User: The target is a C_GCAxxG_C_C family protein from Desulfovibrionaceae.

Target sequence: MSCAQALATTYADLVGLREEQAKALASGFGLGMGRKQTCGALTVALMLSGLAGKGDACASLMDAFEKEMGSTQCAFFVDQFGYSRCRDLLRFVSRQLNERAFG

Starting binder: QSILDRFEAFLRGRISKREFSRAELEADSLSRAEQVRIAKELAERLLDFARENARSEREFRDIIYSKRNAIRRFTLITGALSDDEFEALFQ

This is the structural model for those sequences.
């Protein structure tokens, strides 16, 4: 299960999705949409924020992610670190969600 | 009031899952050892709650699956357990 799917299933209950629906929705965003583009965990965090009624804060979440993690792009992490940063990325976006969308 | 006390309040319907999710942000000040211990204790309290309140094996599993994501969010925020370690808490 990708980082995107892990995040989506873990927060599904807070946004009224079944875990199966969350997993299916997030399945297209692994490895930066299969192209090493925008990090799938970040994309899912934006979608969860929208479902929580906080979609207007998406730019600030993108900025905070880039500032703290160094890039929004999967290639930046995978090409330099493989998957070793995945837990750090998940930890950061989870904190942002609880603080910004669900707090 | 401890994170464990607030989890008990969440299990009893005294606070919402959103209120508990905000309380989890306080875990950043805990040591890694404490974060791991608390994650395991959260799981044990959910298991105990389900044993005390379920009338069937199906209802036991329904209680676990309806509430365990509060614990999974704790493990994501802290980094305290791997996904496999988290799943093992409920086997």
């Amino acid at each position: 299960m990708s980082c995107a799917q892990a995040l989506a299933t873990t927060y599904a209950d807070l946004v009224g999705l079944r875990e199966e629906q969350a997993k299916a929705l997030a399945s297209g965003f692994g490895l930066g949409m299969g192209r090493k583009q925008t990090c799938g965990a970040l994309t899912v965090a934006l979608m969860l924020s929208g479902l929580a009624g906080k979609g207007d804060a998406c730019a600030s979440l993108m900025d905070a992610f880039e500032k703290e993690m160094g890039s929004t792009q999967c290639a930046f992490f995978v090409d330099q670190f493989g998957y070793s940063r995945c837990r750090d990325l998940l930890r950061f976006v989870s904190r942002q969600l609880n603080e910004r969308a669900f707090g | 009031q401890s994170i464990l006390d607030r989890f008990e309040a969440f299990l009893r319907g005294r606070i919402s899952k959103r209120e508990f999710s905000r309380a989890e942000l306080e875990a950043d000040s805990l040591s890694r050892a404490e974060q791991v211990r608390i994650a395991k204790e959260l799981a044990e309290r959910l298991l105990d709650f389900a044993r005390e309140n379920a009338r069937s094996e199906r209802e036991f599993r329904d209680i676990i699956y309806s509430k365990r994501n509060a614990i999974r969010r704790f493990t994501l925020i802290t980094g305290a357990l791997s996904d496999d370690e988290f799943e093992a808490l409920f086997q």

All structures and binding outcomes discussed here are computed predictions, not measurements.

The first trial is I77->V, in the binder's fourth helix. What happens?

Model: Binder I77 rests against target S94, R95 and N98. The substitution is predicted to be advantageous and gives the current lead. Valine keeps S94 and R95 but leaves N98, which gains a hydrogen bond from binder E24. The smaller side chain may fit this target helix more comfortably.

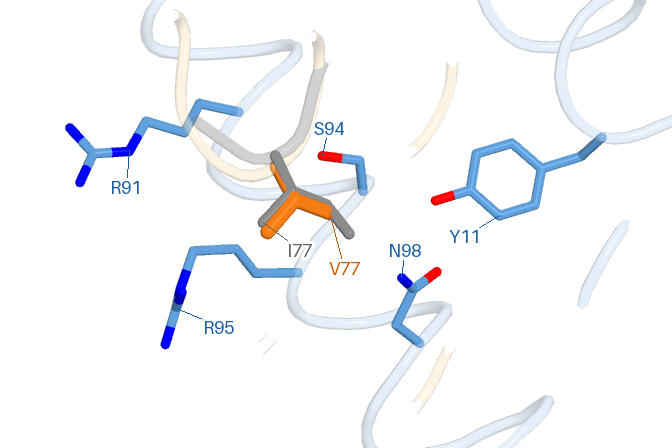
I77->V, with the old side chain gray, the new one orange, and target Y11, R91, S94, R95 and N98 blue. Dashes in these pictures mark polar contacts in a single prediction; only those that persist from model to model count as bonds in the text.

User: What about R72->I, in the same helix?

Model: Binder R72 lies against target T10. This change is predicted to be damaging, so arginine stays. Isoleucine still touches T10, and binder N69 even gains hydrogen bonds, so the contacts do not readily explain the loss.

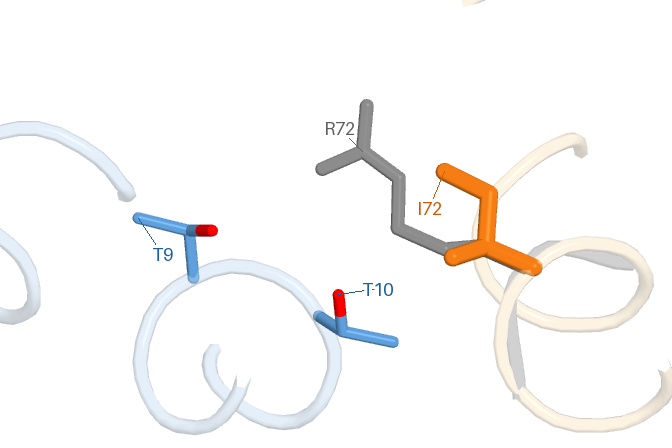
R72->I beside target T9 and T10.

User: And R73->Y + L76->G + V77->I?

Model: Binder R73 contacts target T10, Y11 and L14 and forms a salt bridge with D13. L76 touches target T10, and V77 meets S94 and R95. The combination is predicted to be severely damaging and is dropped. No reliable bound arrangement emerges. Losing the salt bridge and putting flexible glycine in a helix could both hurt, but their effects cannot be separated.

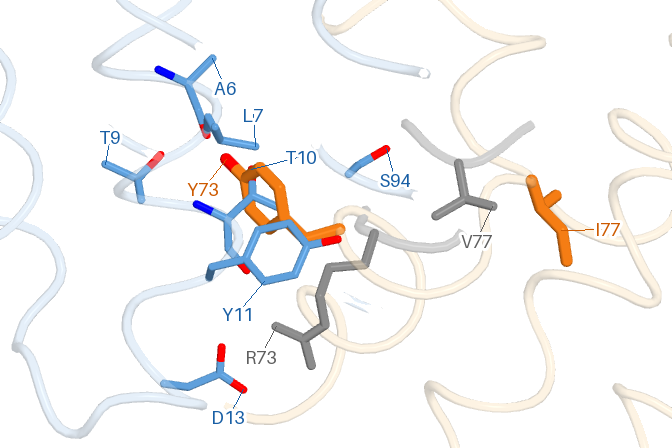
R73->Y and V77->I laid onto the earlier pose, near target T10, Y11, D13 and S94.

User: What does S21->N do in the second helix?

Model: Binder S21 hydrogen bonds through its backbone to target N98. Asparagine is predicted to be advantageous and joins the current lead. It keeps that bond, nestles against N98 and bonds to the backbone of target F102, while binder R18 gains bonds to the backbone of target A101 and G103. The longer polar side chain probably helps secure the target's tail.

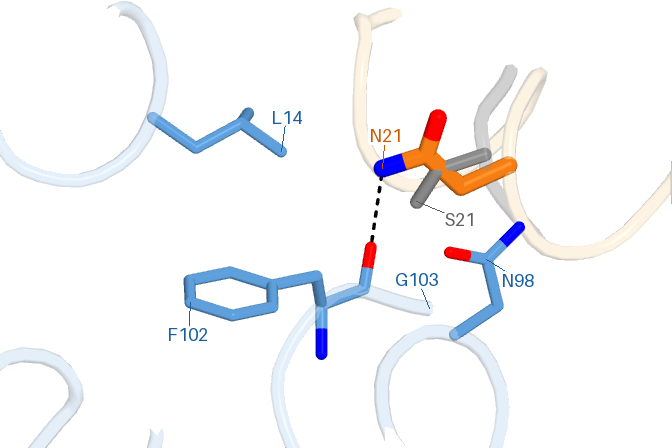
S21->N with target L14, N98, F102 and G103.

User: How does R18->A + D28->E + R32->E fare?

Model: Binder R18 holds the target's tail from A101 to G103, D28 pairs with target R95, and R32, in the third helix, sits near the similarly charged target R87. The trial is predicted to be very damaging, and the current lead stands. E28 keeps the salt bridge, but A18 and E32 make no lasting contact, and binder R72 loses its links to target T9 and E19. Releasing the tail is a plausible cause, though it is not isolated.

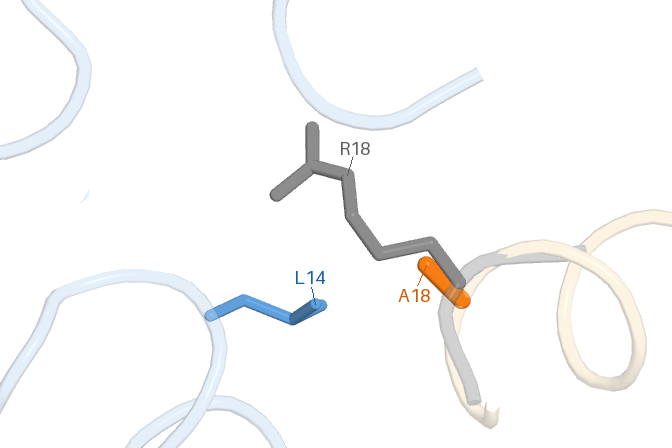
R18->A near target L14, with the old binder laid onto the new pose.

User: What comes of R72->H + V77->W + G79->D?

Model: Binder R72 now contacts target T9, T10 and E19, V77 sits on S94 and R95, and the backbone of loop residue G79 bonds to target R87. Together the substitutions are predicted to be strongly damaging, so none is kept. H72 retains only T10, W77 still meets S94 and R95, and D79 forms a salt bridge with R87. Binder R18 loses target G103. Bulky tryptophan may shift the binder, although the other changes could also be responsible.

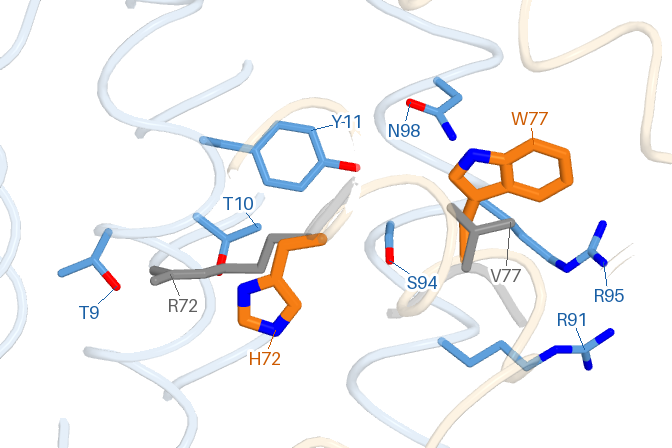
V77->W and R72->H with target T9, T10, S94, R95 and N98.

User: And R18->Y + L25->Y + V77->D?

Model: Binder R18 grips the target's tail, L25 in the second helix covers target R95, N98 and E99, and V77 touches S94 and R95. This set is predicted to be severely damaging and is discarded. The binder cannot be placed with confidence, so its new contacts are unknown. Burying a charge where valine sat is one possible cost.

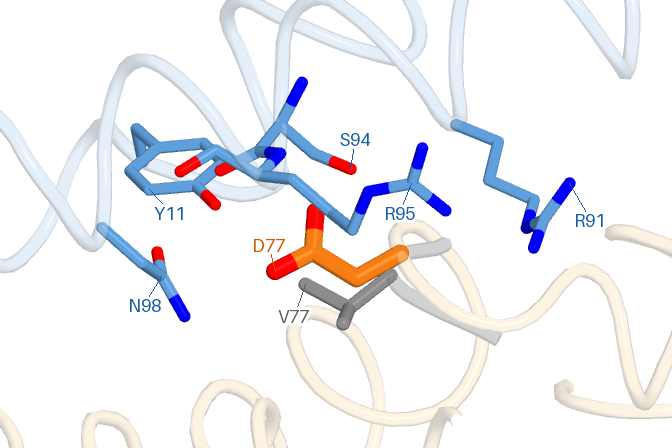
V77->D laid onto the earlier pose, among target Y11, R91, S94, R95 and N98.

User: What about D28->A + I71->V + D83->L?

Model: Binder D28 forms a salt bridge with target R95, I71 has no stable target contact, and D83, in the fifth helix, only grazes target M1. The trial is predicted to be advantageous, and all three substitutions enter the current lead. A28 scarcely reaches R95, V71 stays off the interface, and L83 settles against target A6. The backbones of binder L76 and V77 gain bonds to target S94 and R95, respectively. The new nonpolar contact may help, but no single substitution can take the credit.

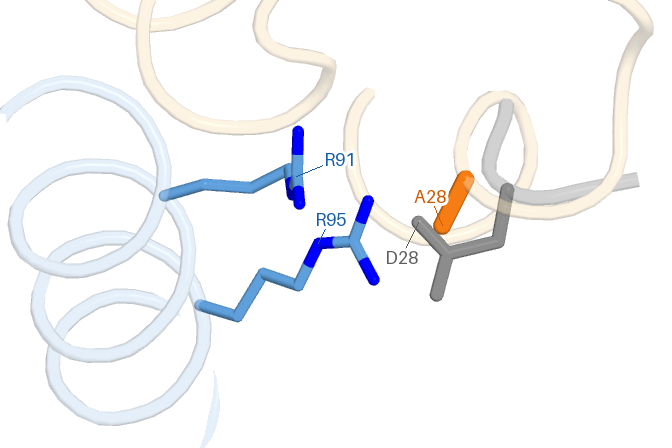
D28->A beside target R91 and R95.

User: What happens with N21->S?

Model: Binder N21 leans on target N98 and bonds to it and to the F102 backbone. Restoring serine is predicted to be damaging, so asparagine remains. Serine makes both hydrogen bonds but no longer packs against N98, which suggests that asparagine's extra bulk matters.

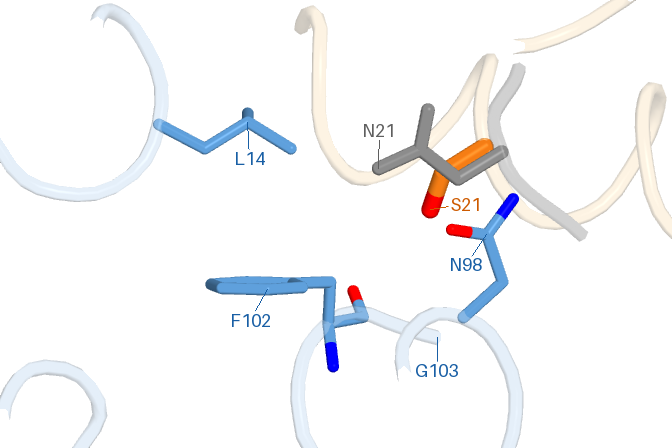
N21->S with target L14, N98, F102 and G103.

User: How about R72->L?

Model: In the current lead, R72 hydrogen bonds to target T9 and T10 and lies along T10. Leucine is predicted to be highly damaging and is not adopted. It touches target A6 and T10 but cannot make those bonds, and binder R18 loses target A101 and F102. As with isoleucine, nonpolar contact seems a poor replacement for arginine's long reach and polar tip.

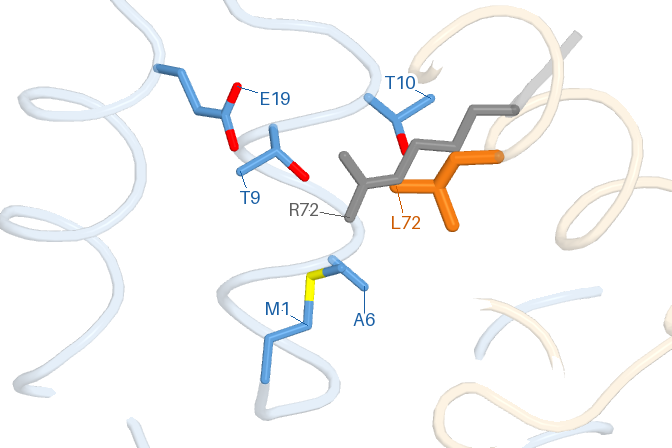
R72->L among target M1, A6, T9, T10 and E19.

User: And N21->D?

Model: Binder N21 links target N98 with the backbone of F102. Aspartate, though similar in shape, is predicted to be very damaging, leaving the current lead unchanged. Only its backbone bond to N98 survives. Unlike asparagine or serine, its side chain cannot donate a hydrogen bond, and its negative charge probably sits poorly beside the tail's carbonyl oxygens.

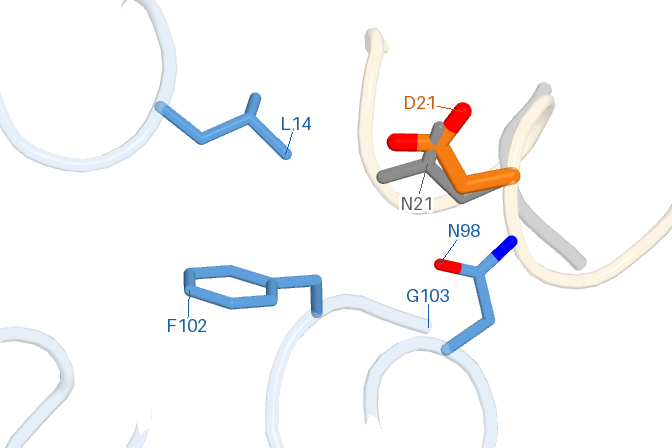
N21->D with target L14, N98, F102 and G103.

User: What does N69->P do in the fourth helix?

Model: Binder N69 bonds to target D13 and the backbone of T9 and T10. Proline is predicted to be tolerated, with no clear gain, so asparagine stays. P69 only rests against D13, and binder R68 loses its salt bridge with target E19. These polar links apparently add little, although the contacts do not show why a residue that often disrupts helices is accepted.

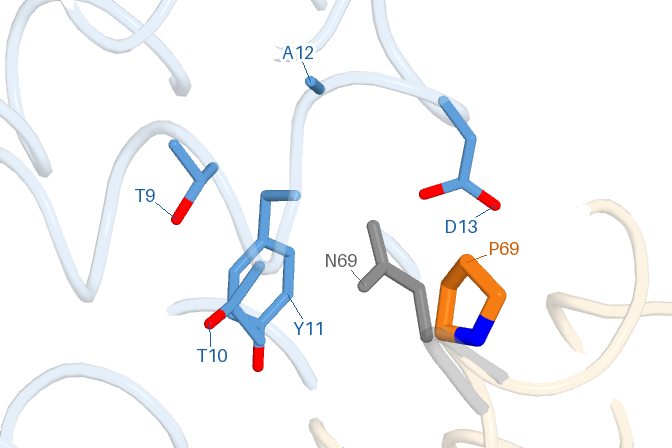
N69->P beside target T9 through D13.

User: What about T78->I, further along that helix?

Model: Binder T78 only brushes target R91 and R95. The substitution is predicted to be damaging and is set aside. Isoleucine makes equally slight contact, while binder L76 loses its backbone bond to target S94. The effect may be indirect, through the shape of the helix end.

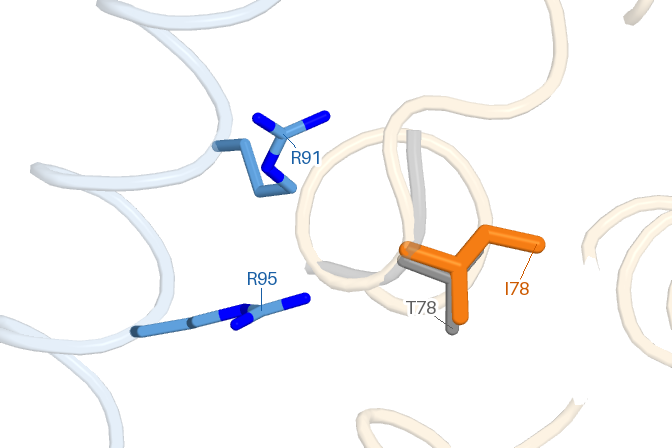
T78->I near target R91 and R95.

User: How does L83->M fare?

Model: Binder L83 sits against target A6. Methionine is predicted to be tolerated, doing about as well, and the current lead keeps leucine. M83 covers the same alanine, suggesting that either nonpolar side chain suits this spot.

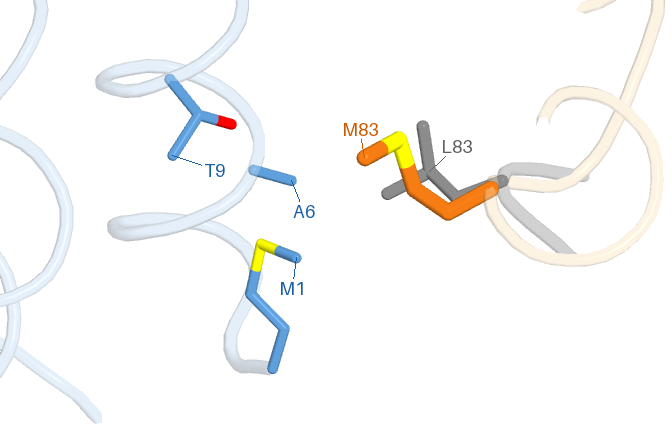
L83->M with target M1, A6 and T9.

User: And R68->K?

Model: Binder R68, in the fourth helix, forms a salt bridge with target E19. The swap is predicted to be tolerated but is not carried forward. Lysine keeps the charge without any persistent target contact, so this bridge looks dispensable.

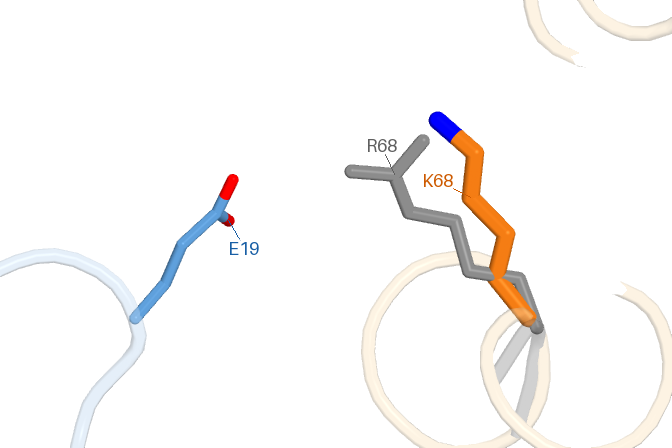
R68->K near target E19.

User: What comes of L25->Q?

Model: Binder L25 spans target R95, N98 and E99. Glutamine is predicted to be damaging, so leucine is retained. Q25 touches N98 and bonds to its backbone but leaves R95 and E99, and binder N21 no longer packs against N98. The new hydrogen bond probably cannot repay the loss of leucine's broad nonpolar contact.

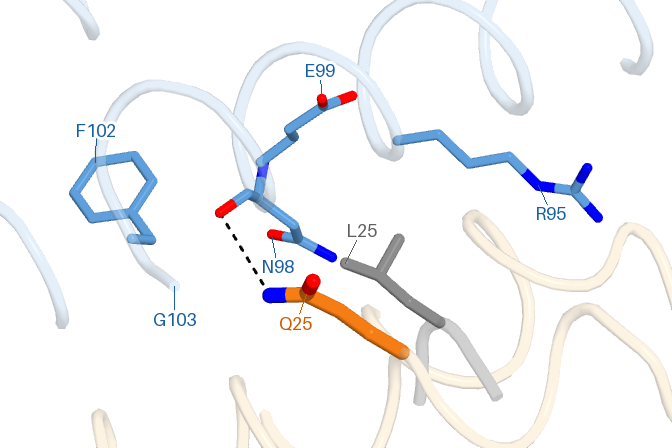
L25->Q with target R95, N98, E99, F102 and G103.

User: Which design is best overall?

Model: It carries S21->N + D28->A + I71->V + I77->V + D83->L. It is predicted to be far better than the starting binder, with a confidently modelled interface.

Final binder: QSILDRFEAFLRGRISKREFNRAELEAASLSRAEQVRIAKELAERLLDFARENARSEREFRDIIYSKRNAVRRFTLVTGALSLDEFEALFQ

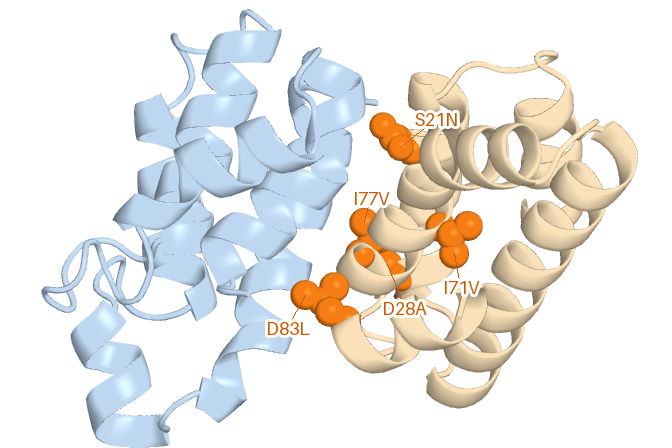
The whole final complex, with the target pale blue, the binder pale orange and side chains that differ from the start as orange spheres.

User: What does this target want from a binder?

Model: The predictions favor a binder that holds two regions. Along the target's closing helix and tail, from S94 to G103, they favor a neutral amide at binder position 21, leucine at 25 and compact valine at 77. Binder R18 also holds the tail, though it is only changed alongside other residues.

Around target T9 to L14, they favor arginine at binder position 72. Binder K17 and R73 pair with target D13, and binder L76 touches both regions, although none of these is tested alone. Leucine or methionine at binder position 83 suits target A6, while binder positions 68 and 69 allow some variation.

The binder changes to avoid are aspartate or serine at 21, glutamine at 25, aliphatic residues at 72 and isoleucine at 78. Bulky or charged residues at 77 are also suspect, on the evidence of combined substitutions only.